# Mutating a minibinder against EIIAB-Man

## The starting design

The starting design is a 67-residue minibinder that lays two helices and their connecting loop against a mostly helical surface of EIIAB-Man from Lachnospiraceae. Every structure and binding effect described here is computed, not measured.

Target, possibly a single domain of the protein: MKLIVSAHGMLAKEVVNSAGMVFGAIDDLDIVTFVPGENAETLKARYKELIDGYKEDEEILFLVDLFGGSPYNAAFETVIGQDRMDVITGLSLPMLIDVVGIRTMEEDIKAGEVYDKLSGDYVKSCKKLLGNTNEDEMEDDEL

Starting binder: NNNGLTSAERAARMKEYKKQYEELRAELIFLANKLEASGNLTDPKLLKELQEVAAEMKAVIALMKAQ

Folding the sequences together gives this model.
């Protein structure tokens, strides 16, 4: 399975560099930056250039920063109707590390199967965490 | 029954390895969150901790695949 990591500015490069320091060099991973003056068509052309160099039956997973952003829109147009492809949003260091770990564990994993295996423990809500702890009961017990 | 382990004993060992893998995965994600929050994605102390956990996780994966 190939990873295409694409995000605004330097985000993809910095996240991949850090993950590479953790795991060593990460094989089967390509980076596509998105900078001012570019658009979804520019990105789509770059994705196609990469994919044309892959094996025809290769599983391809896009990791992008923002739902509805140009990296996402270009990836969506590329993956739609392709059972061997998927796109996941919310690129972060812990998310990329989790994806690389899953691919190491499951060598024959399909791109469309990765999302359901993610821990998802990369985003927290202070309010939800406080709602799951009974602070009122804790305060009463201290009396 | 492959020369010293029953099917039940292999299942118990695989269950233990899977538990270790999930614990190491959770620790790896926790440390990755900490590294990102530090504002320095190359912090040498946090990277060393991450590298150690990642190596341990890879070793557990190799044991699971050898079953």
């Amino acid at each position: 399975m190939k990873l295409i990591v694409s995000a605004h500015g330097m985000l993809a490069k910095e996240v991949v560099n850090s993950a590479g320091m953790v795991f060593g060099a990460i094989d089967d991973l390509d980076i596509v930056t998105f900078v001012p003056g570019e658009n979804a068509e520019t990105l789509k052309a770059r994705y196609k250039e990469l994919i044309d160099g892959y094996k025809e039956d290769e599983e391809i997973l896009f990791l992008v920063d923002l739902f509805g952003g140009s990296p996402y829109n270009a990836a969506f147009e590329t993956v739609i109707g392709q059972d061997r492809m998927d796109v996941i949003t919310g690129l972060s260091l812990p998310m990329l590390i989790d994806v690389v770990g899953i691919r190491t564990m499951e060598e024959d994993i399909k791109a469309g199967e990765v999302y359901d295996k993610l821990s998802g423990d990369y985003v927290k809500s202070c309010k939800k965490l406080l709602g799951n702890t009974n602070e009122d009961e804790m305060e009463d017990d201290e009396l | 029954n492959n020369n010293g382990l029953t099917s039940a004993e292999r299942a118990a060992r695989m269950k233990e390895y899977k538990k270790q893998y999930e614990e190491l995965r959770a620790e790896l994600i926790f440390l990755a969150n900490k590294l990102e929050a530090s504002g320095n994605l190359t912090d040498p102390k946090l990277l060393k901790e991450l590298q150690e956990v990642a190596a341990e996780m890879k070793a557990v994966i190799a044991l699971m695949k050898a079953q």

On binder helix 1, Leu28 rests against target Phe23 and Ile97, while Ala32, Asn33, Leu35 and Glu36 cover target Leu93 and Pro94. Binder Arg25 forms a salt bridge with target Asp98. In the loop, binder Leu41 meets target Glu14 and Ser18. Helix 2 runs across target Met21, Val22 and Phe23 toward Met105, and its Lys65 pairs with target Glu107.

Each variant mutates the incumbent, the best binder so far, and is compared with it.

## Leucine 50 to serine, isoleucine 61 to valine

Would this pair count as affinity-maturing?

Prediction: No, it erodes affinity. Binder Leu50 originally touches target Val22, and binder Ile61 touches target Met105. The variant cannot be placed reliably, but both mutations remove nonpolar surface, which probably thins the packing.

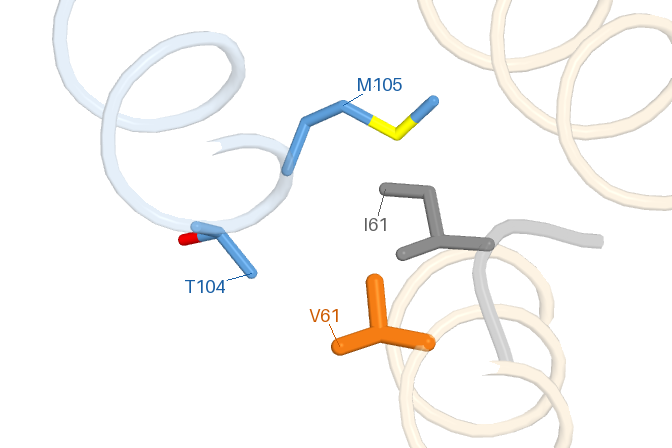
Isoleucine 61 to valine beside target Thr104 and Met105, with the old side chain gray, the new one orange and target residues blue. Dashes in these pictures mark polar contacts in a single prediction; the text counts only contacts that most of the models share.

## Isoleucine 29 to histidine, asparagine 33 to leucine, leucine 35 to phenylalanine, glutamate 36 to phenylalanine

Gain, loss or no change from these mutations?

Prediction: A large loss, with no dependable binding geometry. Rings may crowd helix 1 around target Leu93 and Pro94. The side chains that hydrogen-bond to the target backbone at Leu93 and Asp121 also disappear.

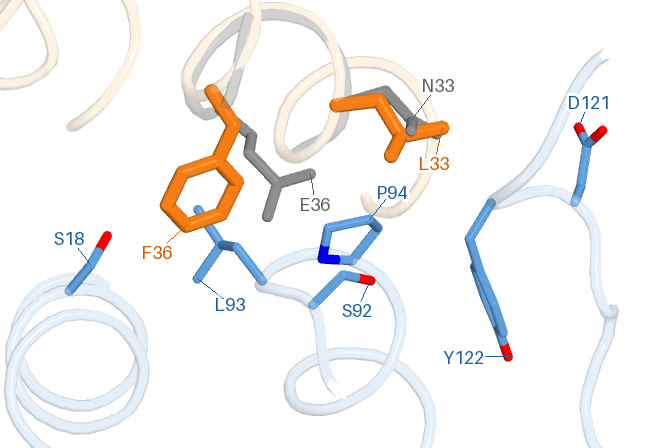
Glutamate 36 to phenylalanine and asparagine 33 to leucine, overlaid on the incumbent's pose near target Leu93, Pro94 and Asp121.

## Leucine 24 to tyrosine, lysine 58 to leucine

Could these mutations cost the binder some grip?

Prediction: No, the grip tightens, and both are carried forward. Binder position 24 has no steady target contact before or after. Binder Lys58 lies against target Phe23 and hydrogen-bonds to its backbone, whereas leucine only grazes target Phe23 and Thr104. These contacts do not explain the gain.

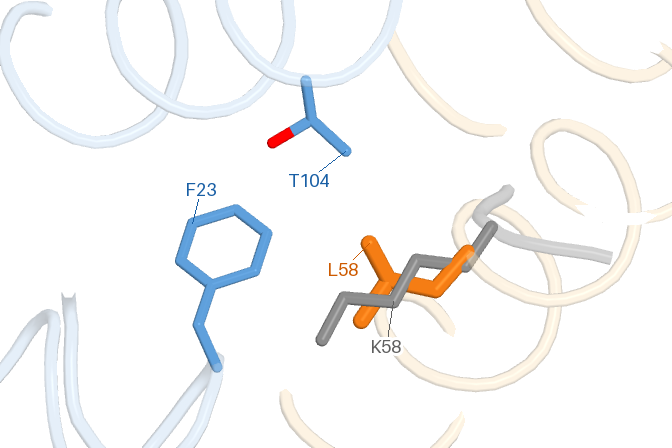
Lysine 58 to leucine beside target Phe23 and Thr104.

## Alanine 8 to proline, asparagine 33 to lysine, methionine 57 to glutamine, leucine 58 to lysine

In the model, does this set tighten or loosen the complex?

Prediction: It loosens it greatly, leaving the binder's position uncertain. Glutamine may be too polar to replace methionine against target Phe23, and lysine may sit poorly by target Pro94.

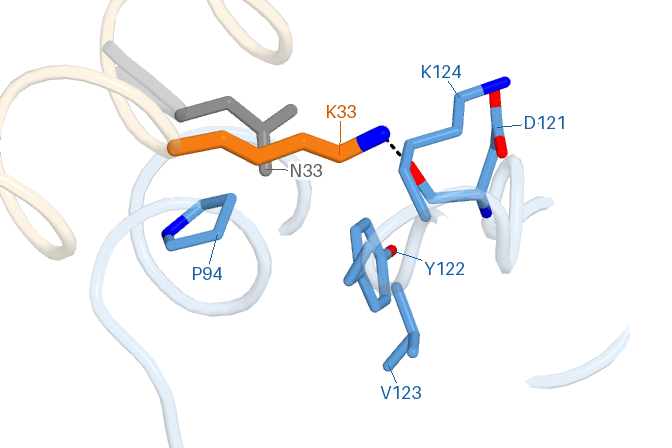
Asparagine 33 to lysine near target Pro94, Asp121 and Lys124.

## Tyrosine 21 to lysine, leucine 41 to aspartate, glutamine 51 to valine, lysine 65 to histidine

Would these changes mature affinity?

Prediction: No, affinity falls sharply, and no clear arrangement emerges. Aspartate could repel target Glu14, where leucine had packed. Valine cannot keep glutamine's hydrogen bond to the backbone of target Met21, and histidine is unlikely to sustain the salt bridge with target Glu107.

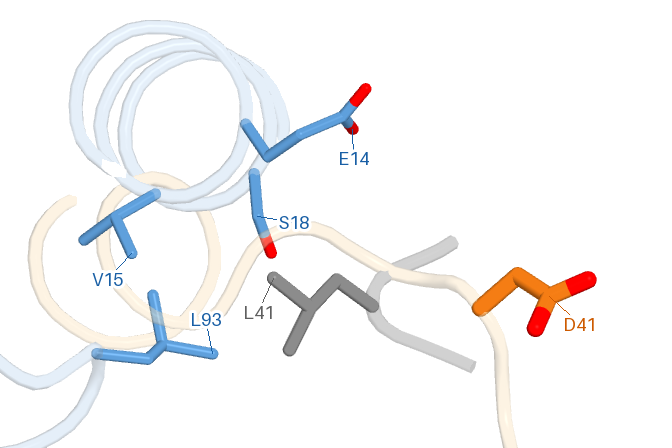
Leucine 41 to aspartate, overlaid on the incumbent's pose near target Glu14 and Ser18.

## Threonine 42 to asparagine, isoleucine 61 to alanine

Does this pair bring gain, loss or no change?

Prediction: A large loss, without a trustworthy pose. The incumbent's Thr42 touches target Met21, and its Ile61 covers target Thr104 and Met105. A more polar asparagine and a much shorter alanine plausibly leave both methionines less covered.

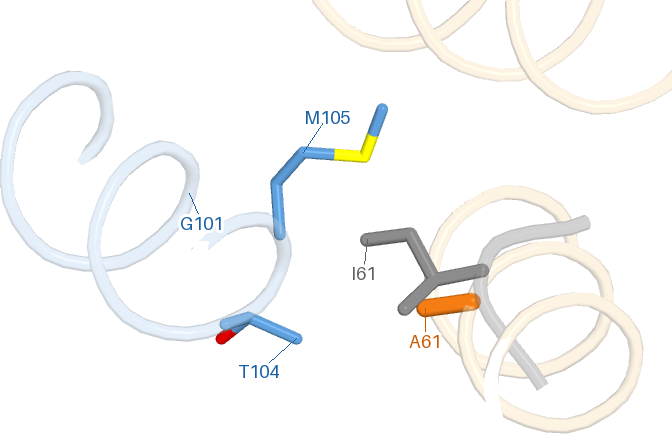
Isoleucine 61 to alanine beside target Gly101, Thr104 and Met105.

## Arginine 25 to valine, alanine 32 to aspartate, leucine 41 to alanine, leucine 47 to tyrosine

Could this combination weaken the binder's hold?

Prediction: Yes, severely, and the model settles on no convincing placement. Valine forfeits the salt bridge to target Asp98, while aspartate would press a charge against target Pro94. Replacing the leucines that meet target Glu14 and Met21 may add to the cost.

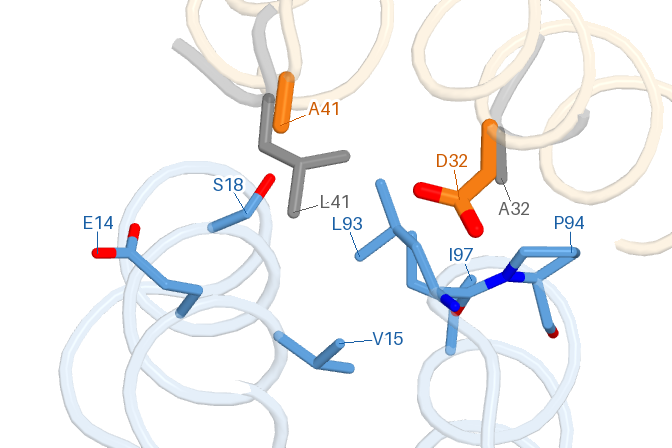
Alanine 32 to aspartate and leucine 41 to alanine, overlaid on the incumbent's pose near target Pro94, Glu14 and Ser18.

## Leucine 47 to isoleucine, lysine 48 to glutamate, glutamine 51 to arginine, methionine 57 to isoleucine

Is the modelled complex tighter or looser with these mutations?

Prediction: Far looser, with its geometry in doubt. Apart from binder Lys48, the replaced residues all meet the target stretch from Met21 to Phe23. Altered branching and a longer, charged arginine may spoil that fit.

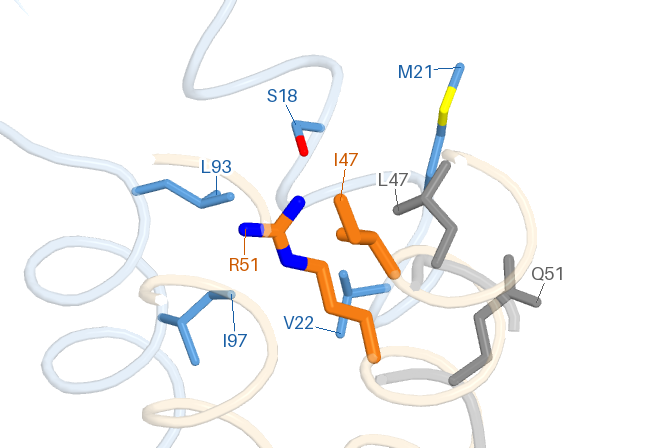
Leucine 47 to isoleucine and glutamine 51 to arginine, overlaid on the incumbent's pose near target Met21 and Val22.

## Tyrosine 21 to phenylalanine, alanine 32 to leucine, leucine 35 to methionine, leucine 47 to arginine

Would this set be considered affinity-maturing?

Prediction: No, it erodes affinity heavily, and the new contacts cannot be read reliably. Binder Ala32 sits against target Pro94, where leucine may not fit. Arginine would also bring charge to a nonpolar contact with target Met21.

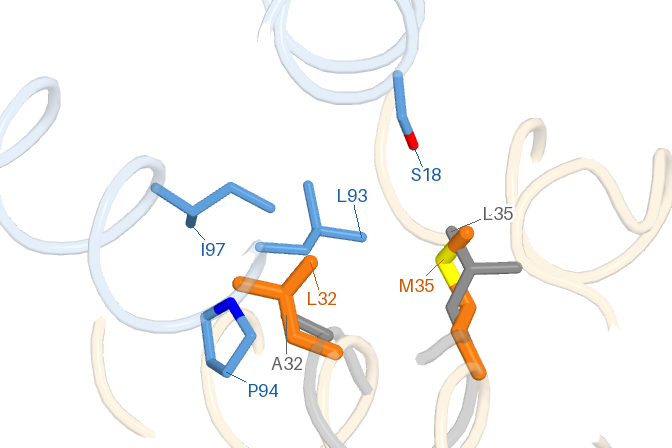
Alanine 32 to leucine and leucine 35 to methionine, overlaid on the incumbent's pose near target Leu93 and Pro94.

## Glutamate 36 to aspartate, leucine 47 to phenylalanine, alanine 54 to glutamate, isoleucine 61 to leucine

Gain, loss or no change for this variant?

Prediction: A large loss, with no well-defined complex. Binder Ala54 lies against target Phe23, probably a poor place for a larger, charged group. Aspartate may also be too short to keep glutamate's hydrogen bond to the backbone of target Leu93.

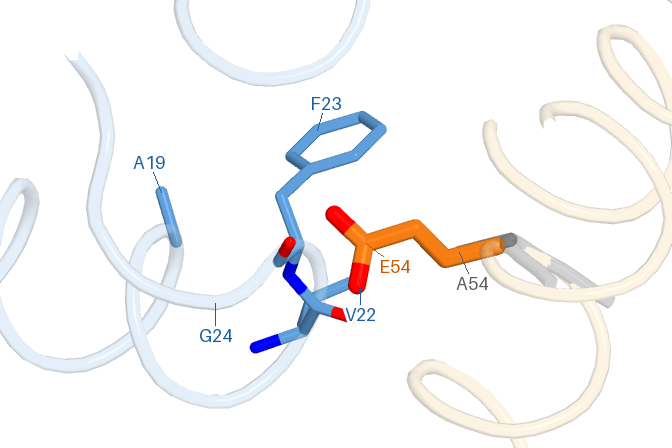
Alanine 54 to glutamate, overlaid on the incumbent's pose near target Val22 and Phe23.

## Glutamate 23 to glycine, asparagine 33 to methionine

Could this pair cost the binder some grip?

Prediction: No, the grip tightens greatly, and both mutations join the incumbent. Binder position 33 gives up its hydrogen bond to the backbone of target Asp121, but now reaches target Tyr122 and Lys124 as well as Pro94. Meanwhile, binder Glu36 stops packing against that proline.

A long, flexible, nonpolar side chain seems to suit these rings and the lysine's hydrocarbon stem. Binder position 23 makes no steady target contact either way, so methionine is the likelier contributor, though it is not tested alone.

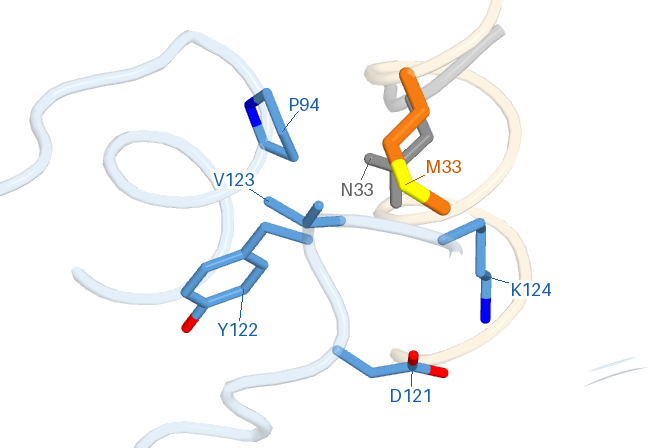
Asparagine 33 to methionine near target Pro94, Asp121, Tyr122 and Lys124.

## Methionine 33 to serine, asparagine 40 to aspartate

Do these mutations tighten or loosen the modelled complex?

Prediction: They loosen it greatly. Serine merely brushes target Pro94 and Tyr122 and no longer reaches target Lys124. Binder Glu36 gains packing against target Leu93, apparently too little to compensate. Binder position 40 has no steady target contact, which points toward the lost methionine, although the added charge could matter too.

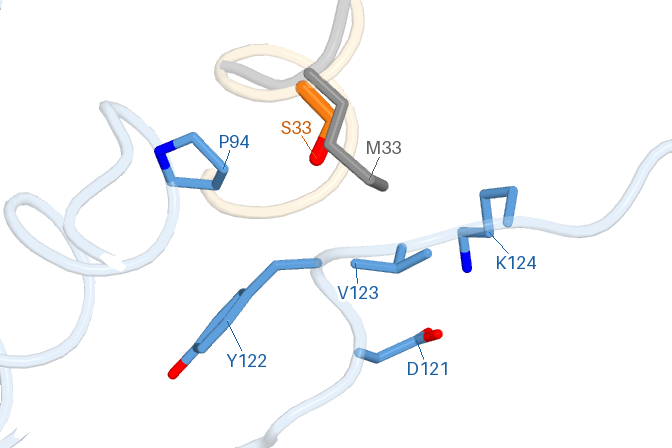
Methionine 33 to serine near target Pro94, Tyr122 and Lys124.

## Arginine 25 to tyrosine, threonine 42 to isoleucine, leucine 50 to tyrosine, glutamine 51 to tyrosine

Does this combination mature affinity?

Prediction: No, affinity drops steeply, and the docking becomes uncertain. Tyrosine cannot replace arginine's salt bridge with target Asp98, and the neighboring tyrosines on helix 2 may crowd target Met21 and Val22.

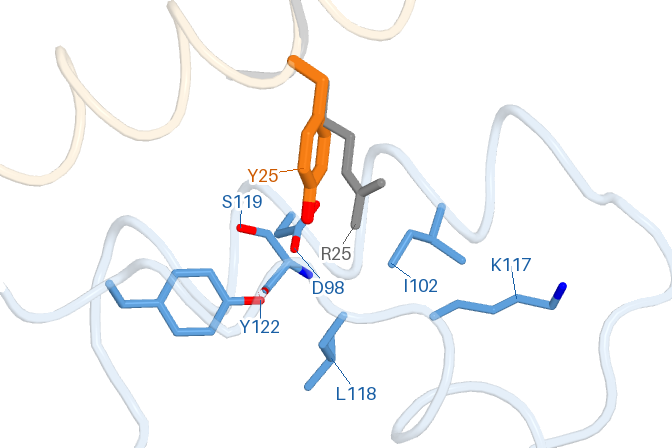
Arginine 25 to tyrosine, overlaid on the incumbent's pose near target Asp98, Lys117 and Ser119.

## Tyrosine 21 to phenylalanine, leucine 50 to tryptophan, glutamine 51 to valine, leucine 58 to methionine

Is the result gain, loss or no change?

Prediction: A large loss, with no secure placement. Tryptophan may be too bulky against target Val22, and valine removes the side-chain hydrogen bond to the backbone of target Met21. Serine, tyrosine and tryptophan at binder position 50 all appear in losing variants, though always alongside other mutations.

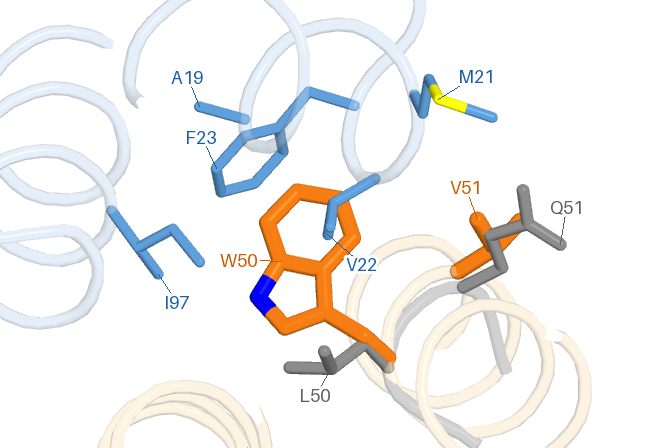
Leucine 50 to tryptophan and glutamine 51 to valine, overlaid on the incumbent's pose near target Met21 and Val22.

## Alanine 8 to proline, leucine 47 to valine, glutamate 56 to lysine, leucine 63 to lysine

Could these changes loosen the binder's grip?

Prediction: No, it tightens, and all four are kept. Valine preserves leucine's contact with target Met21, and the other positions make no steady target contact, so the interface offers no clear explanation. Proline at binder position 8, seen earlier in a losing variant, appears tolerable here.

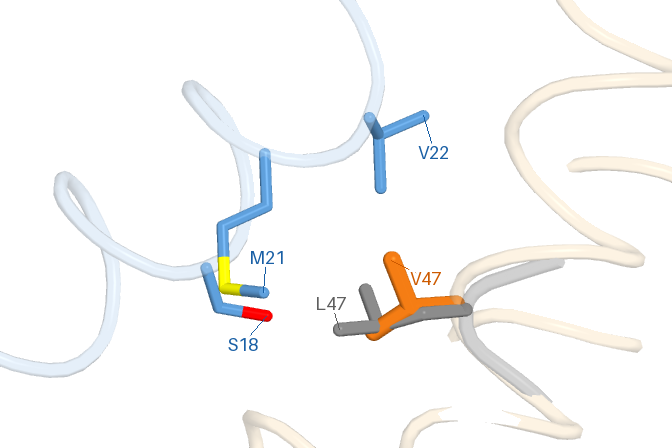
Leucine 47 to valine beside target Ser18, Met21 and Val22.

## Leucine 35 to tyrosine, leucine 41 to valine

In the model, does this pair tighten or loosen the complex?

Prediction: It loosens it greatly. Tyrosine still meets target Leu93, but valine loses both the packing against target Glu14 and the backbone hydrogen bond to target Ser18. The lost loop anchor is the more visible suspect, although tyrosine may contribute.

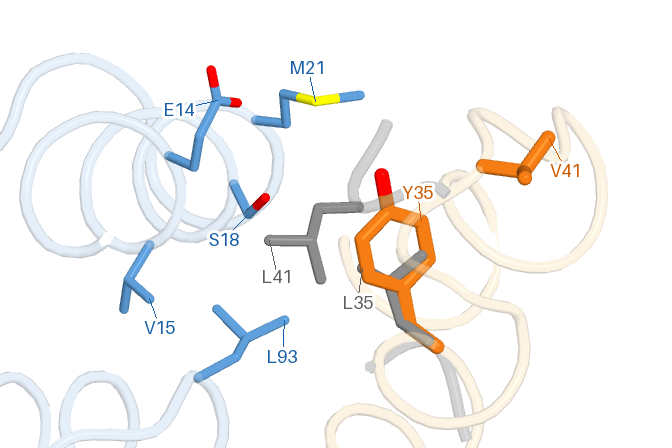
Leucine 35 to tyrosine and leucine 41 to valine near target Leu93, Glu14 and Ser18.

## Methionine 33 to lysine, threonine 42 to serine, valine 47 to leucine, methionine 57 to glutamine

Would these mutations count as affinity-maturing?

Prediction: No, they erode affinity severely, and the pose is unresolved. Lysine could be repelled by target Lys124, while glutamine offers target Phe23 a more polar partner. Both also occur together in an earlier losing variant, so their effects cannot be separated.

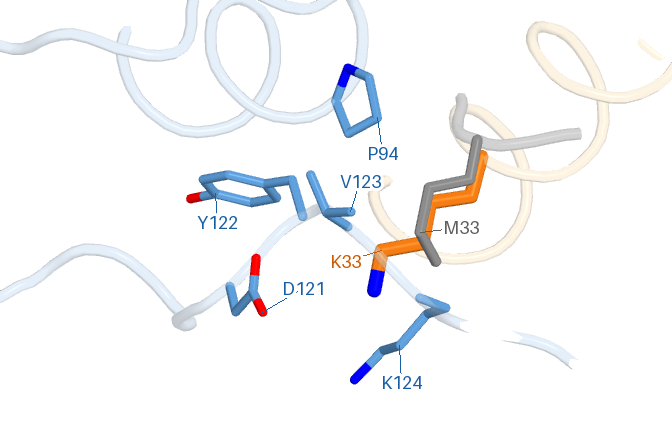
Methionine 33 to lysine near target Pro94, Tyr122 and Lys124.

## The resulting design

The best design overall: NNNGLTSPERAARMKEYKKQYEGYRAELIFLAMKLEASGNLTDPKLVKELQEVAAKMLAVIAKMKAQ

It carries alanine 8 to proline, glutamate 23 to glycine, leucine 24 to tyrosine, asparagine 33 to methionine, leucine 47 to valine, glutamate 56 to lysine, lysine 58 to leucine and leucine 63 to lysine. It is predicted to bind far better than the starting design, with a confidently modelled interface.

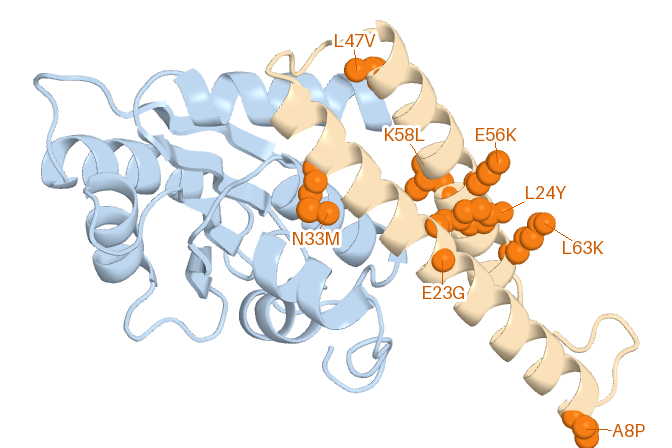
The whole final complex, with the target pale blue, the binder pale orange and side chains that differ from the start as orange spheres.

## What this target wants from a binder

The predictions favor a closely fitted nonpolar face. On helix 1, that means Met33 against target Pro94, Tyr122 and Lys124, supported by binder Leu28, Ile29, Leu35 and a small Ala32. Binder Thr42, Val47, Leu50, a small Ala54 and Met57 cover target Met21 through Phe23, while binder Tyr21, Ile61 and Met64 gather around target Met105.

The favored designs also keep their polar anchors. Binder Arg25 and Lys65 supply positive charges for target Asp98 and Glu107, binder Glu36 and Gln51 hydrogen-bond to the target backbone, and binder Leu41 holds the loop against target Glu14 and Ser18.

The predictions argue against removing those anchors, shrinking binder positions 33, 41, 50 or 61, enlarging its alanines at 32 and 54, or putting new charges and bulky rings into the nonpolar face. Because every variant combines mutations, each preference for a single position remains an inference.